# Designing a minibinder against a DUF695 domain-containing protein

The target is a DUF695 domain-containing protein from a Candidatus Lokiarchaeota archaeon.

Target sequence: MDKHILDYFNGKLYHKETIKNWQLPPFLEEQLGLDEYEYFFFTTSTEKEKHGNNHIHISLFPIKYDLVYLLEVETSTILPKLLHESLNLIKQAGKDIITSTGFCSSENLCYFGIFFSSKNVEQFDNLLDQIKKLENVHDALVFQYSCEGCKQI

Starting minibinder: DLIFRFTFDIDNGKGTLVVFDADTGEKLAEADFDYDFEDDDLEIPYYIEDEDGNLIERTLNFRSSNN

None of these binders has been made or tested, and all structures and effects on binding are predictions.

## The helical patch and the binder's outer strands

Round 1. Due to F37V and L42R, the predicted interaction is undermined, and the variant cannot be placed reliably. In the baseline, the binder's Phe37 covers the target's helical residues Pro80, Leu83 and His84, while its Leu42 also rests on Pro80. Shrinking one side chain and charging the other probably spoils this largely nonpolar patch.

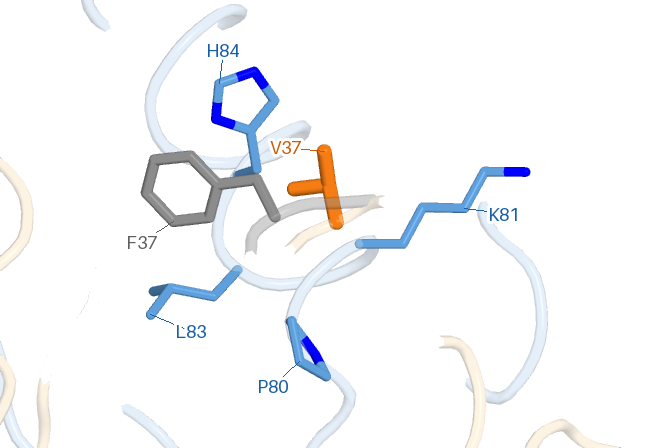
F37V beside the target's Pro80, Lys81, Leu83 and His84, with the old side chain gray, the new one orange and target residues blue. Only one of the repeated predictions is pictured each time, with dashes for its possible hydrogen bonds; the text follows the consensus of the predictions, so the two can differ.

Round 2. With R5W, F6V and E26I, predicted binding weakens. In the baseline's first strand, Arg5 forms a salt bridge with the target's Glu47, and Phe6 lies against the target's Ile78, Gly102 and Cys104. The binder's loop residue Glu26 makes little contact. The variant's position is too uncertain to show which change matters.

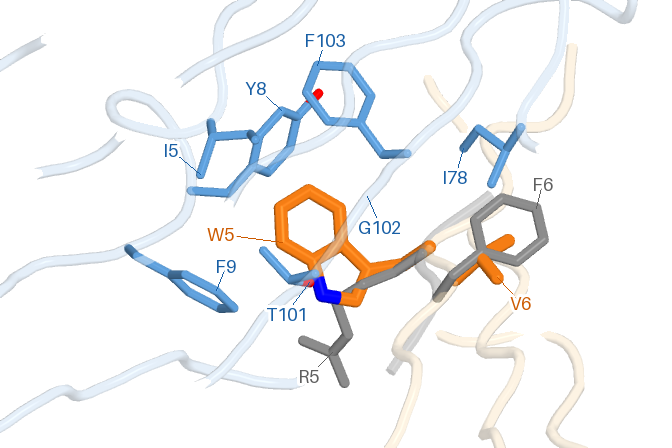
R5W and F6V near the target's Tyr8, Phe9, Ile78, Gly102 and Phe103.

Round 3. In terms of predicted binding, R63N is neither a gain nor a loss, so the baseline stays. Both Arg63 and Asn63, in the binder's fifth strand, hydrogen-bond to the target's Thr77 through their backbone, which likely explains why the side chain matters little.

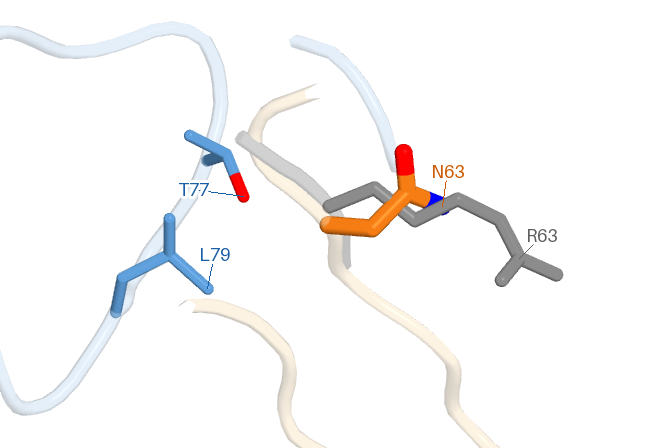
R63N beside the target's Thr77 and Leu79.

Round 4. Due to F4Y, I10L and R63S, the modelled interaction is reinforced, and all three enter the baseline. Each keeps its predecessor's contacts: Tyr4 pairs backbones with the target's Cys104, Leu10 meets the target's Leu87, and Ser63 bonds to the target's Thr77.

Elsewhere, the binder's Phe37 reaches Leu87 and its Asp39 gains a backbone hydrogen bond to the target's Lys81, although its Glu30 comes near the like-charged target Glu47. A closer fit against the helix may explain the gain, which cannot be assigned to one change.

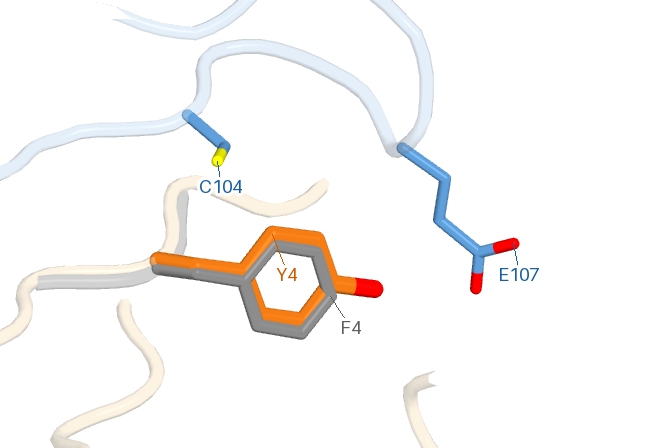
F4Y beside the target's Cys104 and Glu107.

Round 5. With Y4F, F6N and F62L, predicted binding weakens sharply, and no dependable placement emerges. Y4F merely restores the starting residue. The other changes remove rings that both lie against the target's Ile78 and Cys104, so lost nonpolar packing is the likelier cause.

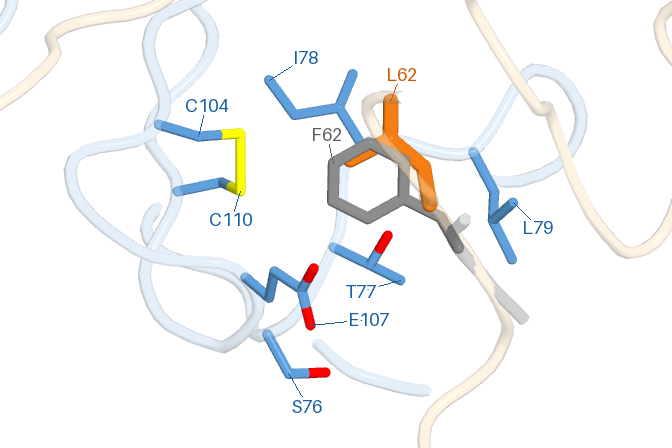
F62L among the target's Thr77, Ile78, Cys104, Glu107 and Cys110.

## The target's charged loop

Round 6. In terms of predicted binding, E26F is an improvement over the baseline and is carried forward. The binder's Glu26 touched the target's Lys50 and hydrogen-bonded to its backbone, whereas Phe26 spreads across the target's Lys48, Glu49 and Lys50. These charged side chains have nonpolar stems, which plausibly offer a surface for a flat ring.

The binder's Phe8 and Thr24 also gain backbone hydrogen bonds, to the target's Ser100 and Lys48 respectively, while its Arg5 leaves the target's Phe103.

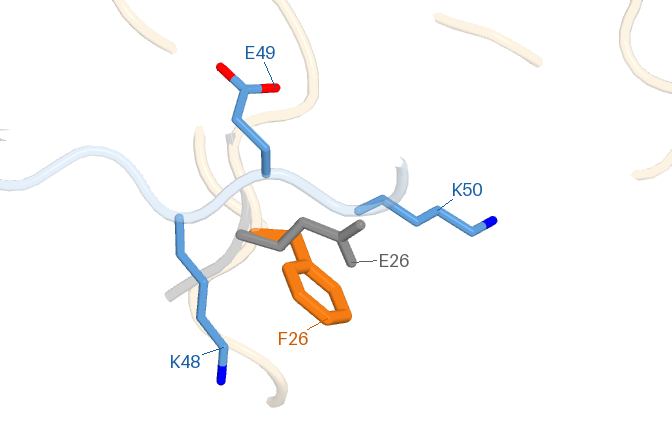
E26F beside the target's Lys48, Glu49 and Lys50.

Round 7. Due to F26W, K27N and S63M, the predicted interaction is undermined. The binder's Asn27 keeps a backbone bond to the target's Lys48 but cannot replace the salt bridges from Lys27 to the target's Glu47 and Glu49. Trp26 loses touch with Glu49, and Met63 no longer bonds to the target's Thr77. The binder's Thr24 also lets go of Lys48. Lost charge pairing is a plausible contributor, though it is not isolated.

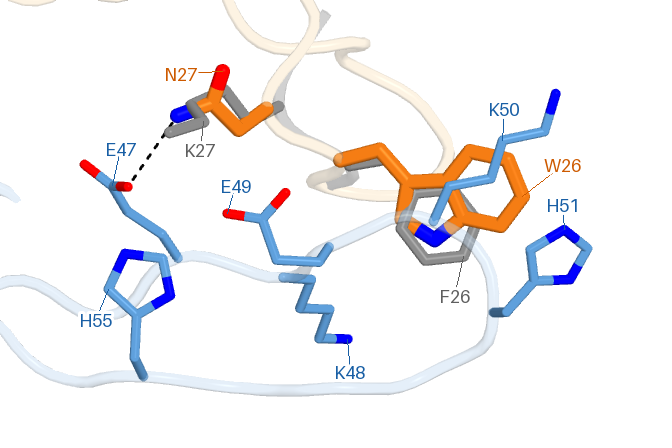
F26W and K27N beside the target's Glu47, Lys48, Glu49 and Lys50.

## The paired strands and the surface around the target's Ile78

Round 8. With L2V, Y4I and F62M, computed binding weakens greatly. Binder position 2 is peripheral before and after. Ile4 preserves backbone pairing with the target's Cys104 but no longer packs against it. Met62 still reaches the target's Thr77 and Ile78 but misses Cys104 and Cys110. Removing both rings appears to leave these cysteines poorly covered.

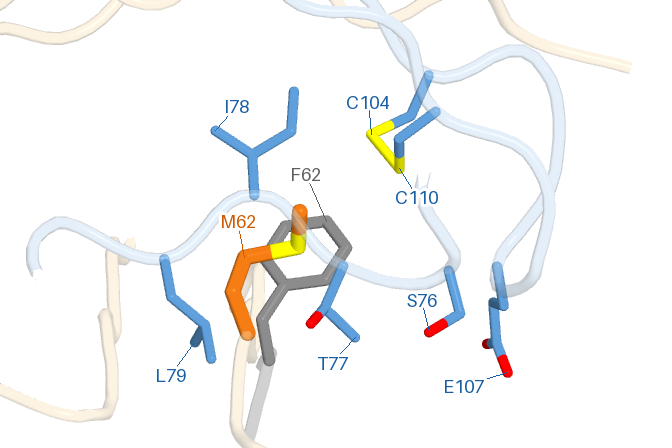
F62M among the target's Thr77, Ile78, Cys104 and Cys110.

Round 9. In terms of predicted binding, F6Q with E30Y is a large step backward. The binder's Gln6 keeps the backbone bond to the target's Gly102 and adds one to Thr101, but gives up the ring's packing against Ile78 and Gly102 through Cys104. The binder's Phe8 also loses its bond to the target's Ser100.

Tyr30 removes the like charge near the target's Glu47 but makes no lasting contact. Any relief seems outweighed by placing a polar amide on a largely nonpolar surface.

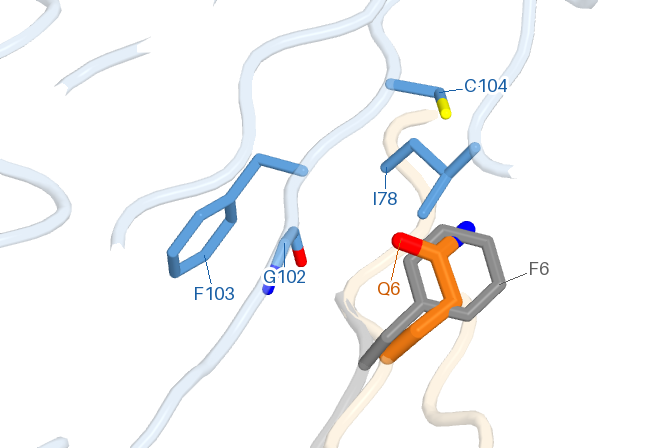
F6Q beside the target's Ile78, Gly102, Phe103 and Cys104.

Round 10. Due to I3Q and R5L, the modelled interaction is reinforced, and both join the baseline. The binder's Ile3 rested on the target's Tyr8. Gln3 instead hydrogen-bonds to that tyrosine and to the backbone of the target's Ser105, and lies against Phe103 and Ser105.

Leu5 trades the salt bridge with the target's Glu47 for contact with Phe103, and the binder's Phe20 now meets the target's Tyr8 and Phe103. Together, the changes seem to build a nonpolar cluster with hydrogen bonds at its rim.

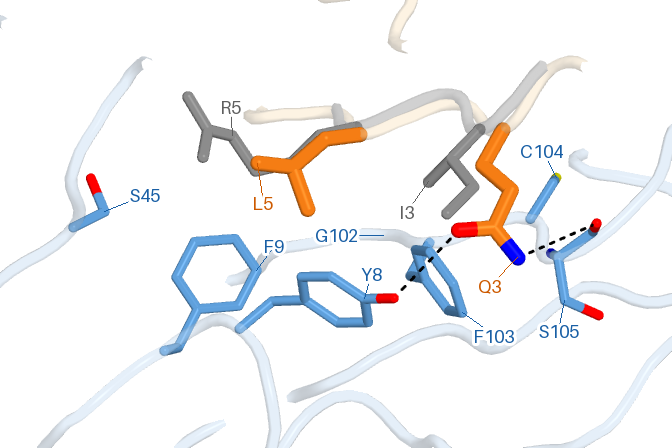
I3Q and R5L near the target's Tyr8, Phe9, Phe103 and Ser105.

Round 11. With T7N, D39A and F62L, predicted binding weakens. The binder's Leu62 only grazes the target's Thr77, Ile78, Cys104 and Cys110, which Phe62 covered. Ala39 keeps the backbone bond to the target's Lys81 but loses contact with Pro80, and Asn7 is as peripheral as Thr7. The binder's Tyr4 also loses a hydrogen bond that it makes to the target's Glu107 in the baseline.

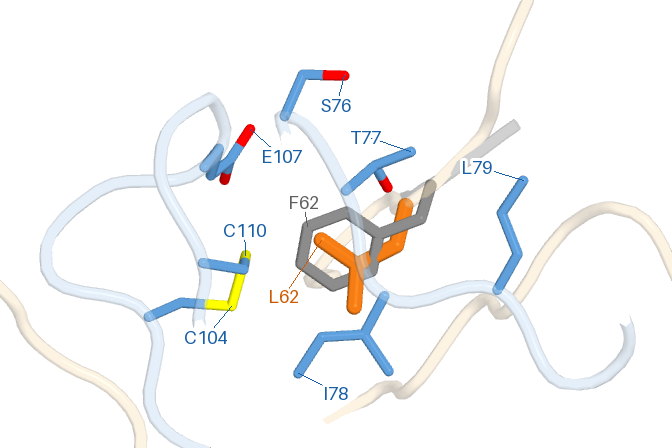
F62L near the target's Thr77, Ile78, Cys104 and Cys110.

Round 12. In terms of expected binding, the combination of D39A, I56V and F62L is a step backward. Binder position 56 has no persistent target contact with either residue. Ala39 and Leu62 again shed packing, and the bond from the binder's Tyr4 to the target's Glu107 again disappears, pointing to the changes shared with round 11.

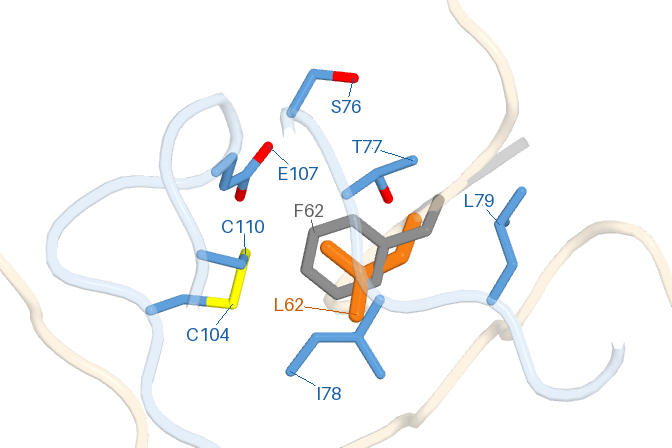
F62L beside the target's Thr77, Ile78, Leu79 and Glu107.

Round 13. Due to D39A and F62L alone, the predicted interaction is undermined. The pair is therefore sufficient for a loss. The binder's Ala39 misses the target's Pro80, and its Leu62 no longer reaches the target's Cys104 or Cys110. The wider loss of contact suggests that position 62 matters more, but the two changes are not separated.

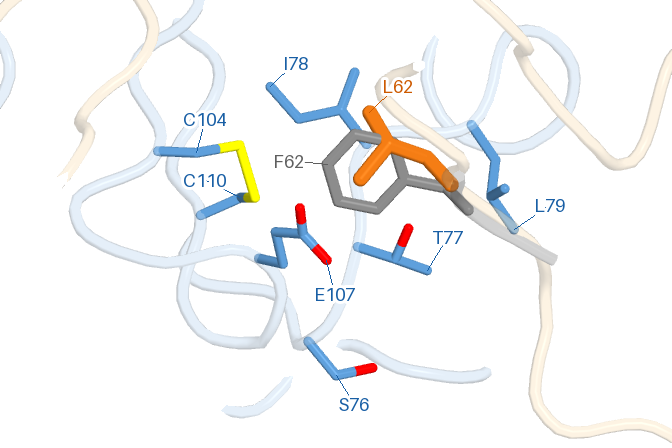
F62L with the target's Thr77, Ile78, Leu79, Cys104 and Cys110.

## The target's aromatic face and its surroundings

Round 14. With F6L, T7N and Y35F, predicted binding improves, and the variant becomes the baseline. The binder's Leu6 stays bonded to and packed against the target's Gly102 but loses Ile78 and Cys104. Asn7 remains marginal, and Phe35 rests on the target's Pro80 as Tyr35 did.

The binder's Leu5 gains contact with the target's Tyr8, but the contacts do not clearly explain the improvement. Position 6 evidently need not be aromatic in this setting.

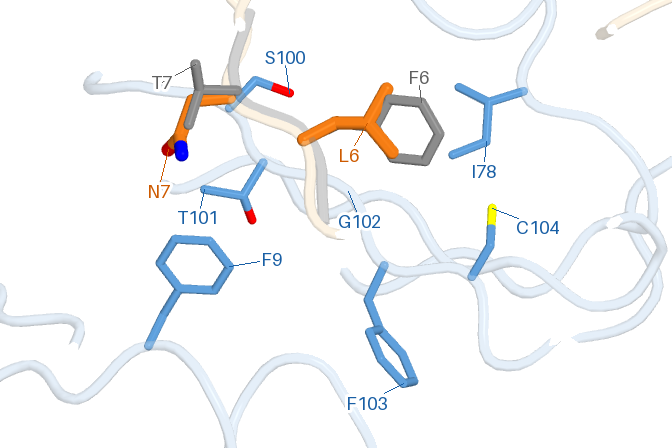
F6L and T7N near the target's Phe9, Ile78, Ser100, Thr101 and Gly102.

Round 15. In terms of predicted binding, the set Q3V, L5R and F26D is a step backward. The binder's Arg5 regains its salt bridge with the target's Glu47, and Asp26 forms one with Lys48. However, Arg5 misses the target's Tyr8 and Phe9, Asp26 gives up the ring's broad coverage of the loop, and Val3 cannot hydrogen-bond to the target's Ser105. The new charge pairs, which must compete with water, apparently do not repay these losses.

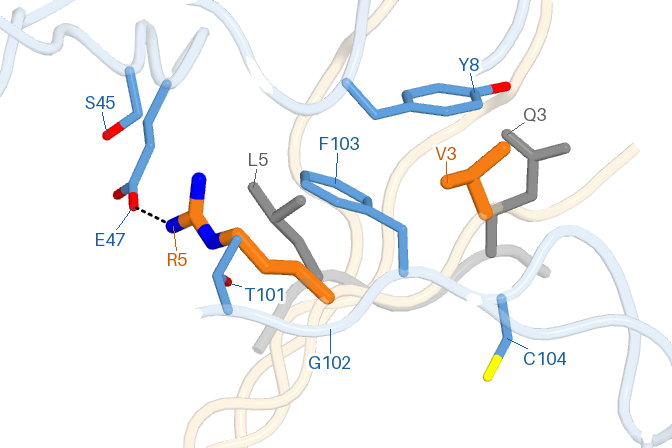
L5R and Q3V near the target's Tyr8, Glu47 and Phe103.

Round 16. Due to Q3W, F20W and L42F, the modelled interaction is severely undermined. The binder's Trp3 and Trp20 both meet the target's Tyr8 and Phe103, and Phe42 still rests on the target's Pro80. Yet position 3 loses its hydrogen bond to the target's Ser105, and the binder's Asp39 loses its bond to the target's Lys81. The bulkier side chains may shift the fit, though the contacts hardly account for so large a drop.

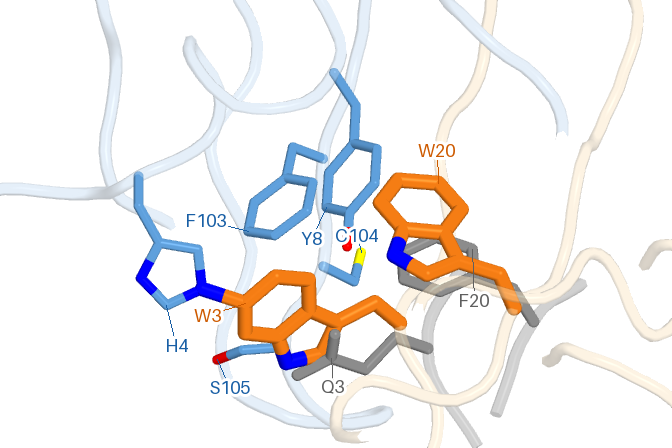
Q3W and F20W beside the target's Tyr8, Phe103 and Ser105.

Round 17. With Y4P, F8A and F37H, predicted binding weakens drastically, and the variant's placement is uncertain. Proline lacks the backbone NH used in strand pairing, which could disturb the bond from binder position 4 to the target's Cys104. Ala8 removes a ring that covered the target's Leu83, Ser100 and Thr101. His37 brings polarity to the target's Leu83 and Leu87. Any of these could contribute.

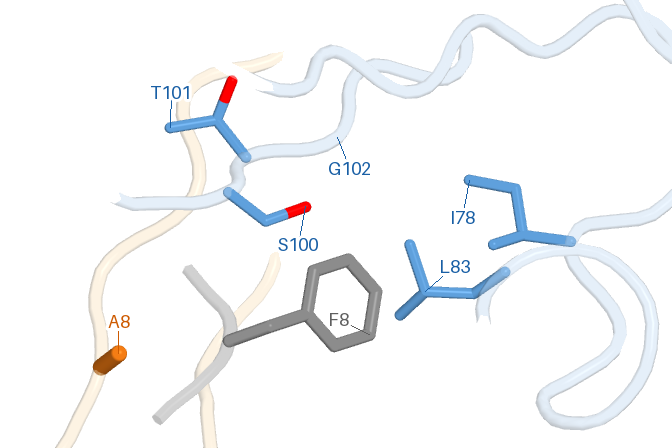
F8A, with the variant laid onto the earlier design's pose, near the target's Ile78, Leu83, Ser100 and Thr101.

Round 18. In terms of computed binding, the combination of L5N, F26I and D40E is a major step backward. The binder's Asn5 scarcely reaches the target, whereas Leu5 nestled among the target's Tyr8, Phe9 and Phe103. The binder's Phe20 also leaves that tyrosine, and Ile26 retains only the target's Lys50. Glu40, in place of the nearly detached Asp40, forms a salt bridge with the target's Lys81, but this seems a poor exchange for the lost packing.

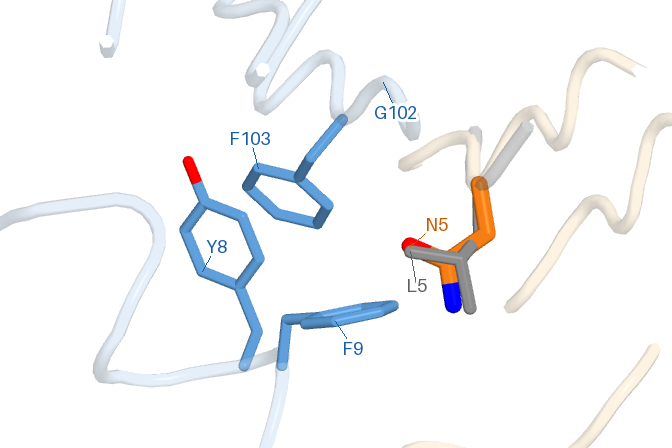
L5N near the target's Tyr8, Phe9, Gly102 and Phe103.

## The resulting interface

The best design comes from round 14 and carries I3Q, F4Y, R5L, F6L, T7N, I10L, E26F, Y35F and R63S. It is predicted to bind far better than the starting design, with a confidently modelled interface.

Final minibinder: DLQYLLNFDLDNGKGTLVVFDADTGFKLAEADFDFDFEDDDLEIPYYIEDEDGNLIERTLNFSSSNN

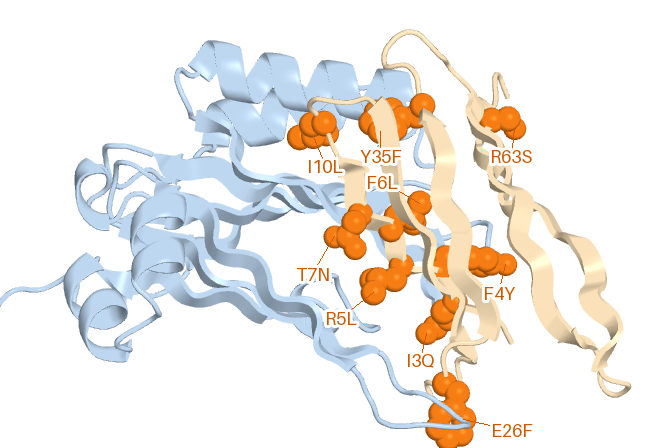
The final complex, with the target pale blue, the binder pale orange and side chains that differ from the start as orange spheres.

The predictions favor a binder strand whose positions 4, 6 and 8 pair with the backbone of the target's Cys104, Gly102 and Ser100. Along it, they favor glutamine at 3 for hydrogen bonding, rings at 4 and 8, and leucine or phenylalanine at 6. Leu5 and Phe20 cover the target's aromatic face around Tyr8 and Phe103.

Nonpolar binder residues at 10, 35, 37 and 42 suit the target's helix from Pro80 to Leu87, and Phe62 covers the target's Ile78, Cys104 and Cys110 better than leucine or methionine. At the target's charged loop, the favored binder pair is Phe26 for packing and Lys27 for salt bridges. Most of these preferences are inferred from grouped changes, and only E26F improves the prediction on its own.

The predictions argue against polar side chains at binder positions 5 and 6, proline in the pairing strand, tryptophan at 3 and 20, and giving up broad packing for a salt bridge.